# A nanobody against a DUF4258 protein from Rugosimonospora

The site on this target, a DUF4258 domain-containing protein from Rugosimonospora, posed a problem of mixed chemistry. Aliphatic and aromatic side chains lay along its strands, while a neighboring loop carried a tryptophan beside acidic residues. A binder had to cover nonpolar surface without stranding polar groups away from water. All structures and binding outcomes here came from a predictive model, and none was measured in an experiment.

Target sequence: MRRHRRMVGNIIQERLARLSELSRSELEQQLGLPAEHLVMGEDQRPYLMTSVLMRRPDGSIWAHVYVATGGWDEVEPVIRSAALIR

Starting nanobody: QVQLQESGGGLVQAGGSLRLSCTASGRTSRRSVVGWFRQAPGKDREFVAAITSRRGEIDNAGSVKGRFTISRDNAKNTVYLQMNSLKPEDTAVYYCAARMFVLNRGDKFINYWGQGTQVTVSS

Predicted starting complex, target first:
Amino acid sequence: MRRHRRMVGNIIQERLARLSELSRSELEQQLGLPAEHLVMGEDQRPYLMTSVLMRRPDGSIWAHVYVATGGWDEVEPVIRSAALIR
Amino acid sequence: QVQLQESGGGLVQAGGSLRLSCTASGRTSRRSVVGWFRQAPGKDREFVAAITSRRGEIDNAGSVKGRFTISRDNAKNTVYLQMNSLKPEDTAVYYCAARMFVLNRGDKFINYWGQGTQVTVSS
Repeated sequence: MRRHRRMVGNIIQERLARLSELSRSELEQQLGLPAEHLVMGEDQRPYLMTSVLMRRPDGSIWAHVYVATGGWDEVEPVIRSAALIR
Repeated sequence: QVQLQESGGGLVQAGGSLRLSCTASGRTSRRSVVGWFRQAPGKDREFVAAITSRRGEIDNAGSVKGRFTISRDNAKNTVYLQMNSLKPEDTAVYYCAARMFVLNRGDKFINYWGQGTQVTVSS
């Protein structure tokens, strides 16, 4: 519901912030390689987060972050994307 | 297309140990995440531990930290849950679960669950 979606959004924003701290070389080493993280939410449920870094044709590097609510609950993932390097 | 088989459950005295195994058959991905969940009678299913590492890293959720350890043997397609210092409140059906992320096919998760194995800890 609304608080649940806000909590998941915060989890995603924290991951994006950490990715933004990486150097270009570090980001390029991770291109196309999904990374999984387990994050415990404030509701004491596990949230599985997958991030993938992709290079766009214009040379920019984008992050795509997917969060499955409640770990293995069957809710559709929340998806967010952001440019890390333009 | 993926089947999970748990084993290693049973009856054990408080303070004892058990090792659960979860063996996957069928098509699996190196990027799959495997976890353990448990459900006691009349309670919601709760997370126990997961191994989410890529490149061989292990990640452990904290609710049973210090007592339970998750590990993975990729050659055997098996994930283990070593449960030490067992308490009566650990009594539950333990489920193995696998989650796969499918890139470029709608970018979605696919979930698989085992049938569960009973762990009973007597006082």

Residues were numbered sequentially along each chain, not by an antibody scheme. Each mutant was made from the working design, the best one up to that point, and compared with it. Substitutions were always in the nanobody.

## CDR1, CDR3 and the target's Trp72 loop

The first mutant carried lysine in place of Arg31 in CDR1 and glycine in place of Ala97 in CDR3. Predicted affinity was essentially unchanged. Arg31 had rested against the target's Pro34, whereas lysine only grazed its Glu36, and glycine kept little of alanine's contact with the target's Trp72. Neither original contact seemed indispensable, but the starting sequence remained the working design.

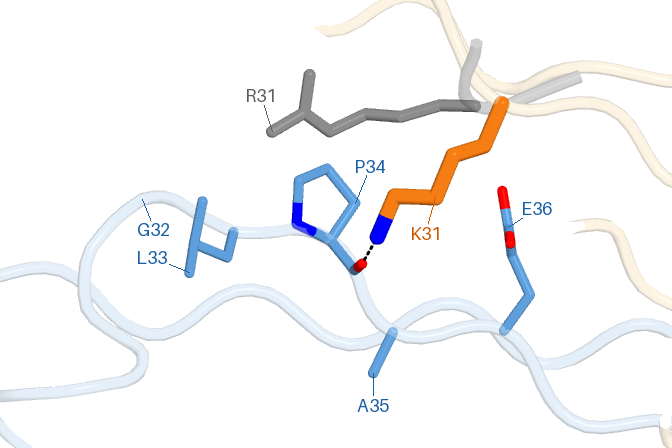
Lysine in place of Arg31 near target Pro34 and Glu36, with the old side chain gray, the new one orange and target residues blue. Here and below, any dashes link polar atoms that lie close in one sampled model; a bond that most other predictions lack is treated as absent in the text.

Methionine in place of Ala97, on its own, was predicted to impair binding. Alanine's methyl group had met the target's Trp72, and the mutant could not be placed reliably. Since glycine had been tolerated, the likely difficulty was a lack of room for a long side chain.

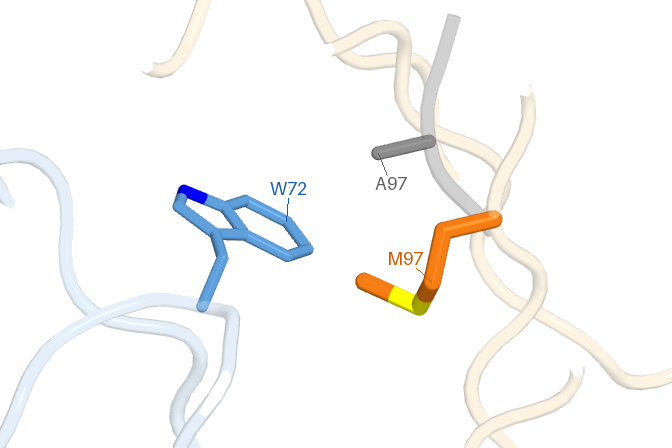
Methionine in place of Ala97, with target Trp72.

With tryptophan in place of Phe101 and leucine in place of Phe109, both in CDR3, predicted affinity fell. Phe101 had covered the target's Thr50 and Tyr66, and Phe109 its Tyr66, Val67, Ala68 and Pro77. No convincing complex emerged. Enlarging one side chain and shrinking the other preserved hydrophobicity but may have spoiled the fit.

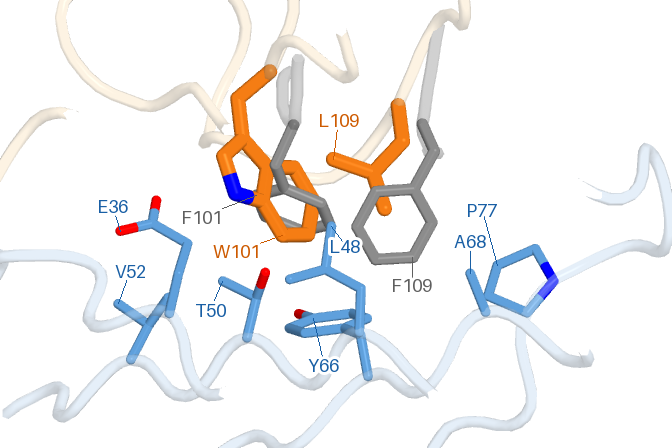
Tryptophan at 101 and leucine at 109, laid onto the earlier pose near target Thr50, Tyr66 and Pro77.

The next mutant combined tyrosine in place of Arg31 and proline in place of Gly35, in CDR1, with aspartate in place of Asn111 in CDR3. The modelled interface deteriorated, and the binding position became uncertain. Arg31 had contacted the target's Pro34, while Gly35 and Asn111 had skimmed its Trp72. Proline could have distorted the backbone, or aspartate could have been repelled by the target's nearby Asp73, but the effects were inseparable.

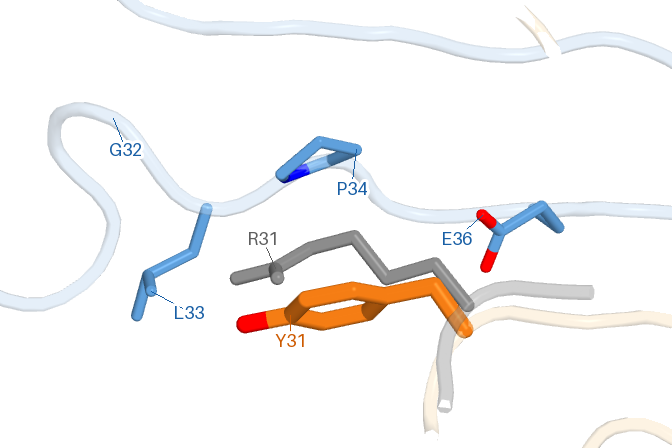
Tyrosine in place of Arg31, laid onto the earlier pose near target Pro34 and Glu36.

Phenylalanine in place of Ala98, at the base of CDR3, was predicted to impair binding. Alanine had made only glancing contact with the target's Trp72, and the mutant had no dependable pose. So marginal a contact explained little; the ring may instead have crowded the nanobody's own structure.

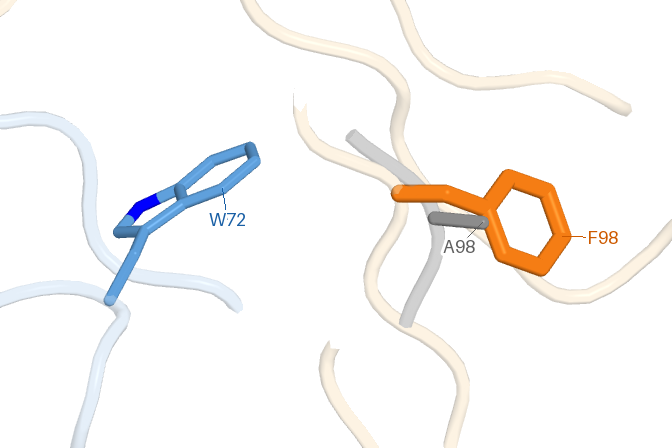
Phenylalanine in place of Ala98, with target Trp72.

## CDR3 and the surface around the target's Tyr66

Predicted affinity fell with glycine in place of Phe101. The ring that had lain across the target's Thr50 and Tyr66 was gone, and the model found no convincing arrangement. Glycine probably left that surface uncovered, and may also have made the loop more flexible.

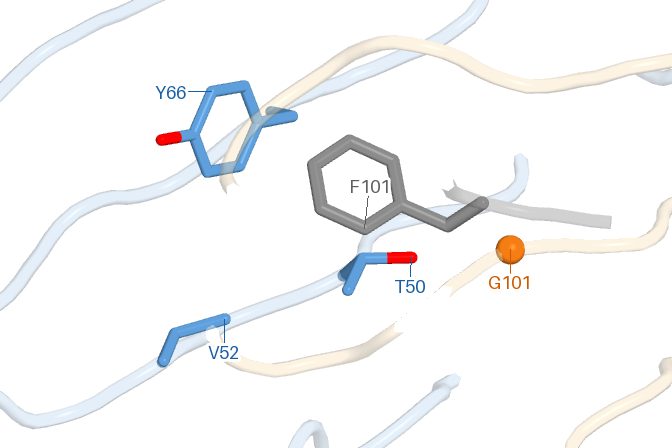
Glycine in place of Phe101, laid onto the earlier pose near target Thr50, Val52 and Tyr66.

Arginine in place of Gly35 in CDR1 came with two CDR3 substitutions, tryptophan in place of Leu103 and alanine in place of Asn111. Together they were predicted to impair binding. Leu103 had contacted the target's Met54, and the other two had bordered its Trp72. Added bulk was a plausible problem, but without a reliable pose no single substitution could be blamed.

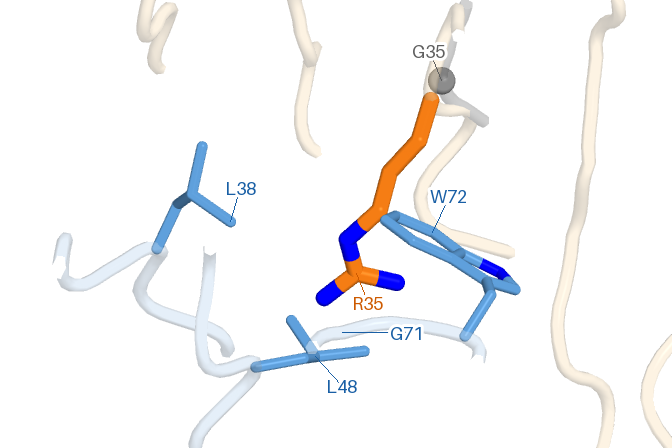
Arginine in place of Gly35, laid onto the earlier pose near target Leu38, Leu48 and Trp72.

With tyrosine in place of Phe101, the modelled interface deteriorated. A single added hydroxyl left the complex poorly defined, although the ring that had met the target's Thr50 and Tyr66 remained. Aromaticity was apparently insufficient: the hydroxyl may have lacked either space or a hydrogen-bonding partner.

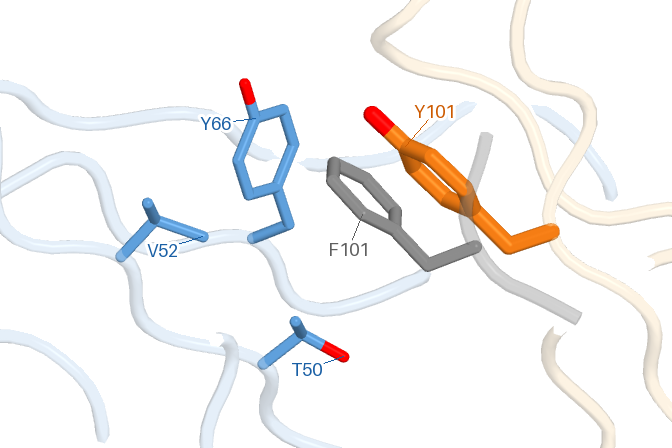
Tyrosine in place of Phe101, with target Thr50, Val52 and Tyr66.

Tryptophan in place of Phe109 was predicted to impair binding. Phenylalanine had fitted between the target's Pro77 and its strand from Tyr66 to Ala68, whereas the mutant could not be positioned with confidence. The fused rings of tryptophan were probably too broad for that space.

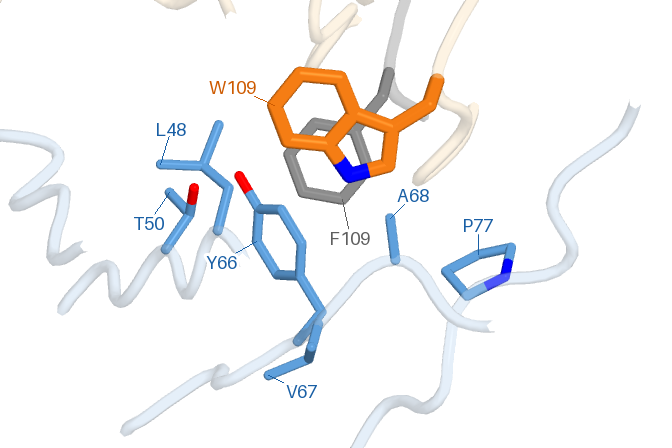
Tryptophan in place of Phe109, with target Tyr66, Ala68 and Pro77.

Another mutant had leucine in place of Phe101, valine in place of Leu103 and serine in place of Phe109, all in CDR3. Predicted affinity fell, and no trustworthy pose remained. The original residues had covered the target's Thr50, Met54, Tyr66 and Pro77, among others. Every replacement was smaller, so a collective loss of nonpolar packing was a reasonable explanation.

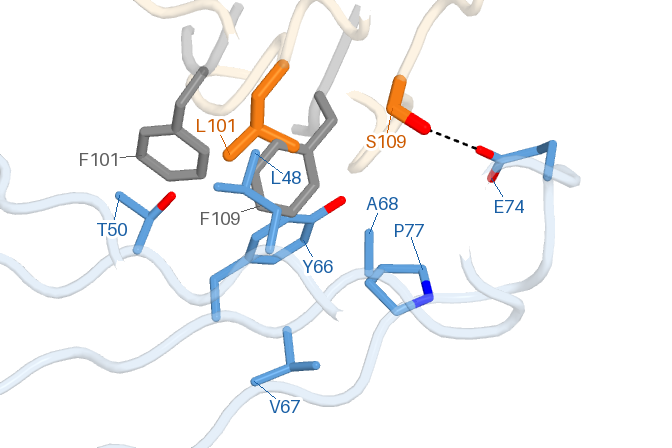
Leucine at 101 and serine at 109, with target Thr50, Tyr66 and Pro77.

## CDR3 and the target's Leu48 and Trp72

With leucine in place of Arg99 in CDR3, predicted affinity rose sharply. Arginine had lain against the target's Leu48 and Trp72 and hydrogen-bonded to its Gly71 backbone. Leucine gave up that bond but kept both packing partners, and the nanobody's framework residue Trp113 gained a hydrogen bond to the Trp72 backbone. Burying a charge is costly, so a compact hydrocarbon probably suited these nonpolar neighbors better. This mutant became the working design.

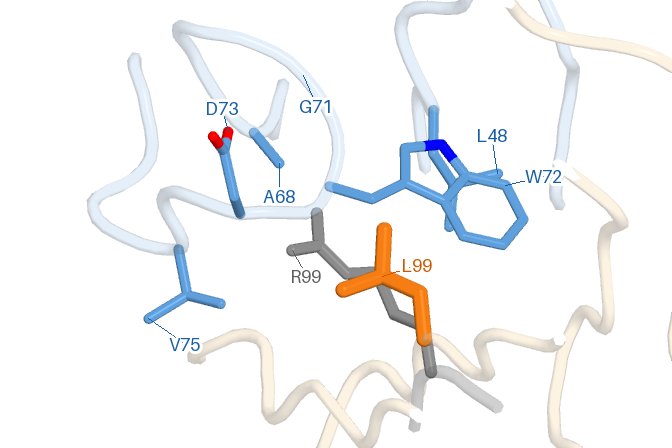
Leucine in place of Arg99, with target Leu48, Gly71 and Trp72.

Serine in place of Gly35 in CDR1, with tyrosine in place of Ala97 and proline in place of Phe101 in CDR3, was predicted to impair binding severely. The complex was no longer well defined. Tyrosine added bulk where alanine had met the target's Trp72, serine enlarged another neighbor of that residue, and proline removed the ring from the target's Thr50 and Tyr66. Any of these could have contributed.

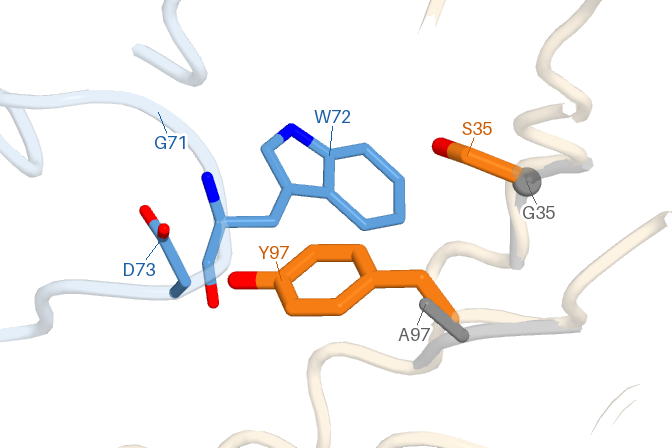
Tyrosine at 97 and serine at 35, laid onto the earlier pose near target Gly71, Trp72 and Asp73.

The modelled interface deteriorated with glycine in place of Leu103, asparagine in place of Phe109 and aspartate in place of Asn111, all in CDR3. The nanobody adopted a different pose. Position 103 lost its faint contact with the target's Val52, and Asn109 merely brushed the target's Ala68, Gly70 and Gly71, where phenylalanine had packed extensively. Asn111 had hydrogen-bonded to the target's Trp72 backbone; aspartate instead formed a salt bridge with its Arg45 and touched its Pro46. The new ion pair apparently did not repay the losses.

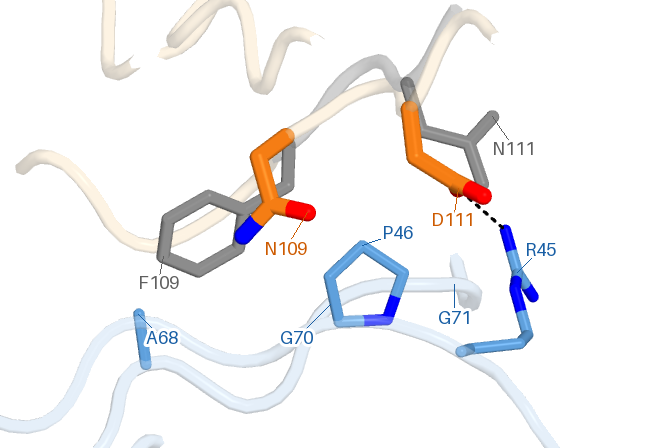
Asparagine at 109 and aspartate at 111 near target Arg45, Pro46 and Ala68, with the old binder laid onto the new pose.

Phenylalanine in place of Leu99 made predicted affinity fall steeply. Leucine had nestled against the target's Leu48 and Trp72, but the mutant gave no credible complex. Hydrophobicity alone was thus not enough. Flexible arginine had been accommodated here and branched leucine preferred, which suggested that a rigid ring was the wrong shape.

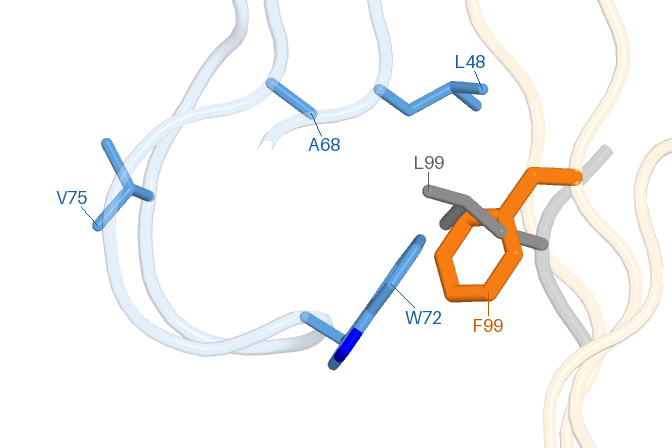
Phenylalanine in place of Leu99, with target Leu48, Ala68 and Trp72.

Methionine in place of Phe109 was predicted to impair binding. It retained contacts with the target's Leu48, Ala68, Val75 and Pro77 but lost those with Tyr66 and Val67, while the nanobody's Ala50 newly reached the target's Trp72. A slender chain seemed unable to span what the phenyl ring had covered. Together with the tryptophan mutant, this pointed to a narrow preference for size and shape.

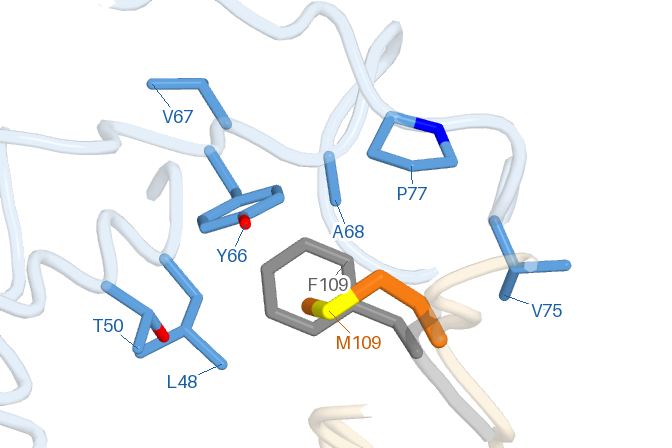
Methionine in place of Phe109, with target Leu48, Tyr66, Val67 and Pro77.

## CDR2, CDR3 and the target's strands

One mutant joined aspartate in place of Gly56 and leucine in place of Ile58, in CDR2, with proline in place of Asp107 in CDR3. Predicted affinity rose. Neither CDR2 position had held a steady contact, but now Leu58 lay against the target's Leu38, Val39, Met40 and Pro46, and Asp56 grazed its Glu36 and Leu38. Proline still touched the target's Tyr66, though without aspartate's hydrogen bond. The nanobody's Ala50 and Thr52 also gained contacts, with the target's Trp72 and Leu38 respectively.

Wider nonpolar coverage or a stiffer CDR3 could have explained the gain. No substitution was tested alone, and all three entered the working design.

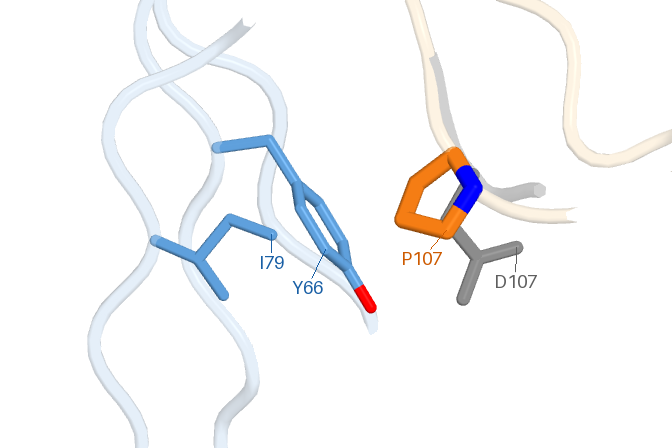
Proline in place of Asp107, with target Tyr66 and Ile79.

With isoleucine in place of Ala50 in CDR2 and valine in place of Phe109 in CDR3, the modelled interface deteriorated greatly. No reliable pose was found. Isoleucine may have crowded the target's Trp72, which alanine had touched, while valine was probably too short to reach from the target's Leu48 to its Tyr66 and Pro77 as phenylalanine had.

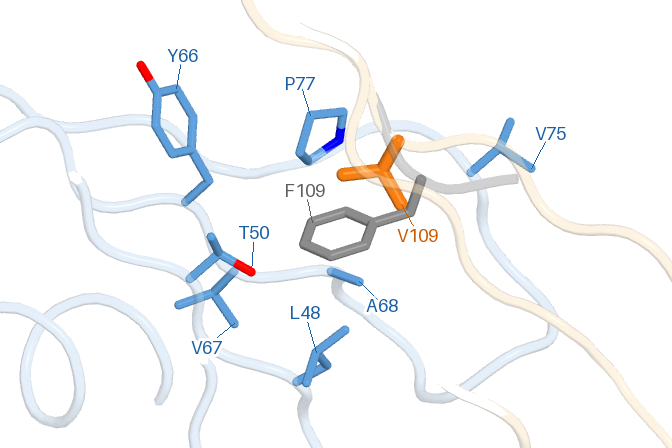
Valine in place of Phe109, with target Leu48, Tyr66 and Pro77.

Leucine in place of Asp59 in CDR2, together with serine in place of Asn111 in CDR3, was predicted to improve binding. Aspartate had only skirted the target's Met40, whereas leucine covered its Leu38, Val39, Met40 and Pro46. The nanobody's Leu58 gave up the first three of these, so the patch largely changed hands. Serine preserved the hydrogen bond to the target's Trp72 backbone and added one from its own backbone to the target's Glu74.

The target's Glu36 also gained packing from the nanobody's Val33 and Thr52, and a hydrogen bond from the backbone of its Ser53. Removing a charge from beside a nonpolar patch plausibly helped, although the credit could not be divided. Both substitutions were kept.

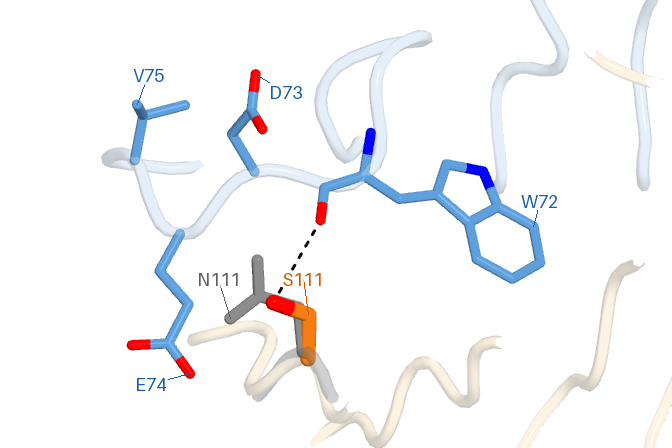
Serine in place of Asn111, with target Trp72, Asp73 and Glu74.

## The interface as a whole

That mutant was the best design overall, carrying Asp56, Leu58, Leu59, Leu99, Pro107 and Ser111. Its predicted affinity was far above that of the starting nanobody, and its interface was modelled with confidence.

Final nanobody: QVQLQESGGGLVQAGGSLRLSCTASGRTSRRSVVGWFRQAPGKDREFVAAITSRRDELLNAGSVKGRFTISRDNAKNTVYLQMNSLKPEDTAVYYCAALMFVLNRGPKFISYWGQGTQVTVSS

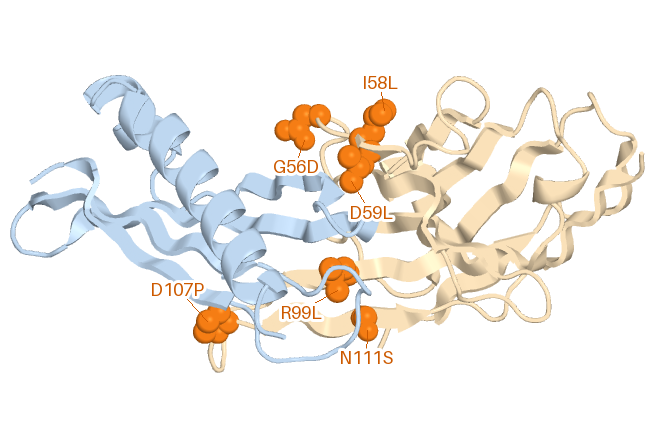
The final complex, with the target pale blue, the nanobody pale orange and the side chains that differ from the start as orange spheres.

The predictions favored closely fitted nonpolar side chains at the center of the site. The clearest gain came from leucine at nanobody position 99, against the target's Leu48 and Trp72, where it outperformed both a charged chain and an aromatic ring. That tryptophan was also surrounded by the nanobody's Val33, Phe37, Ala50 and a small residue at 97. Around the target's Tyr66, phenylalanine at nanobody positions 101 and 109 was preferred to every alternative tried.

On evidence from combined substitutions, the predictions also favored a leucine from CDR2 over the target's Leu38 to Met40, and proline at 107 beside its Tyr66. Polar contacts ran along the edges, from the nanobody's Ser53 and Glu57 to the target's Glu36 through Leu38, and from its Ser111 to the target's Trp72 and Glu74. The changes to avoid were added bulk at 97 or 98, charge or a ring at 99, and any resizing of the phenylalanines at 101 and 109.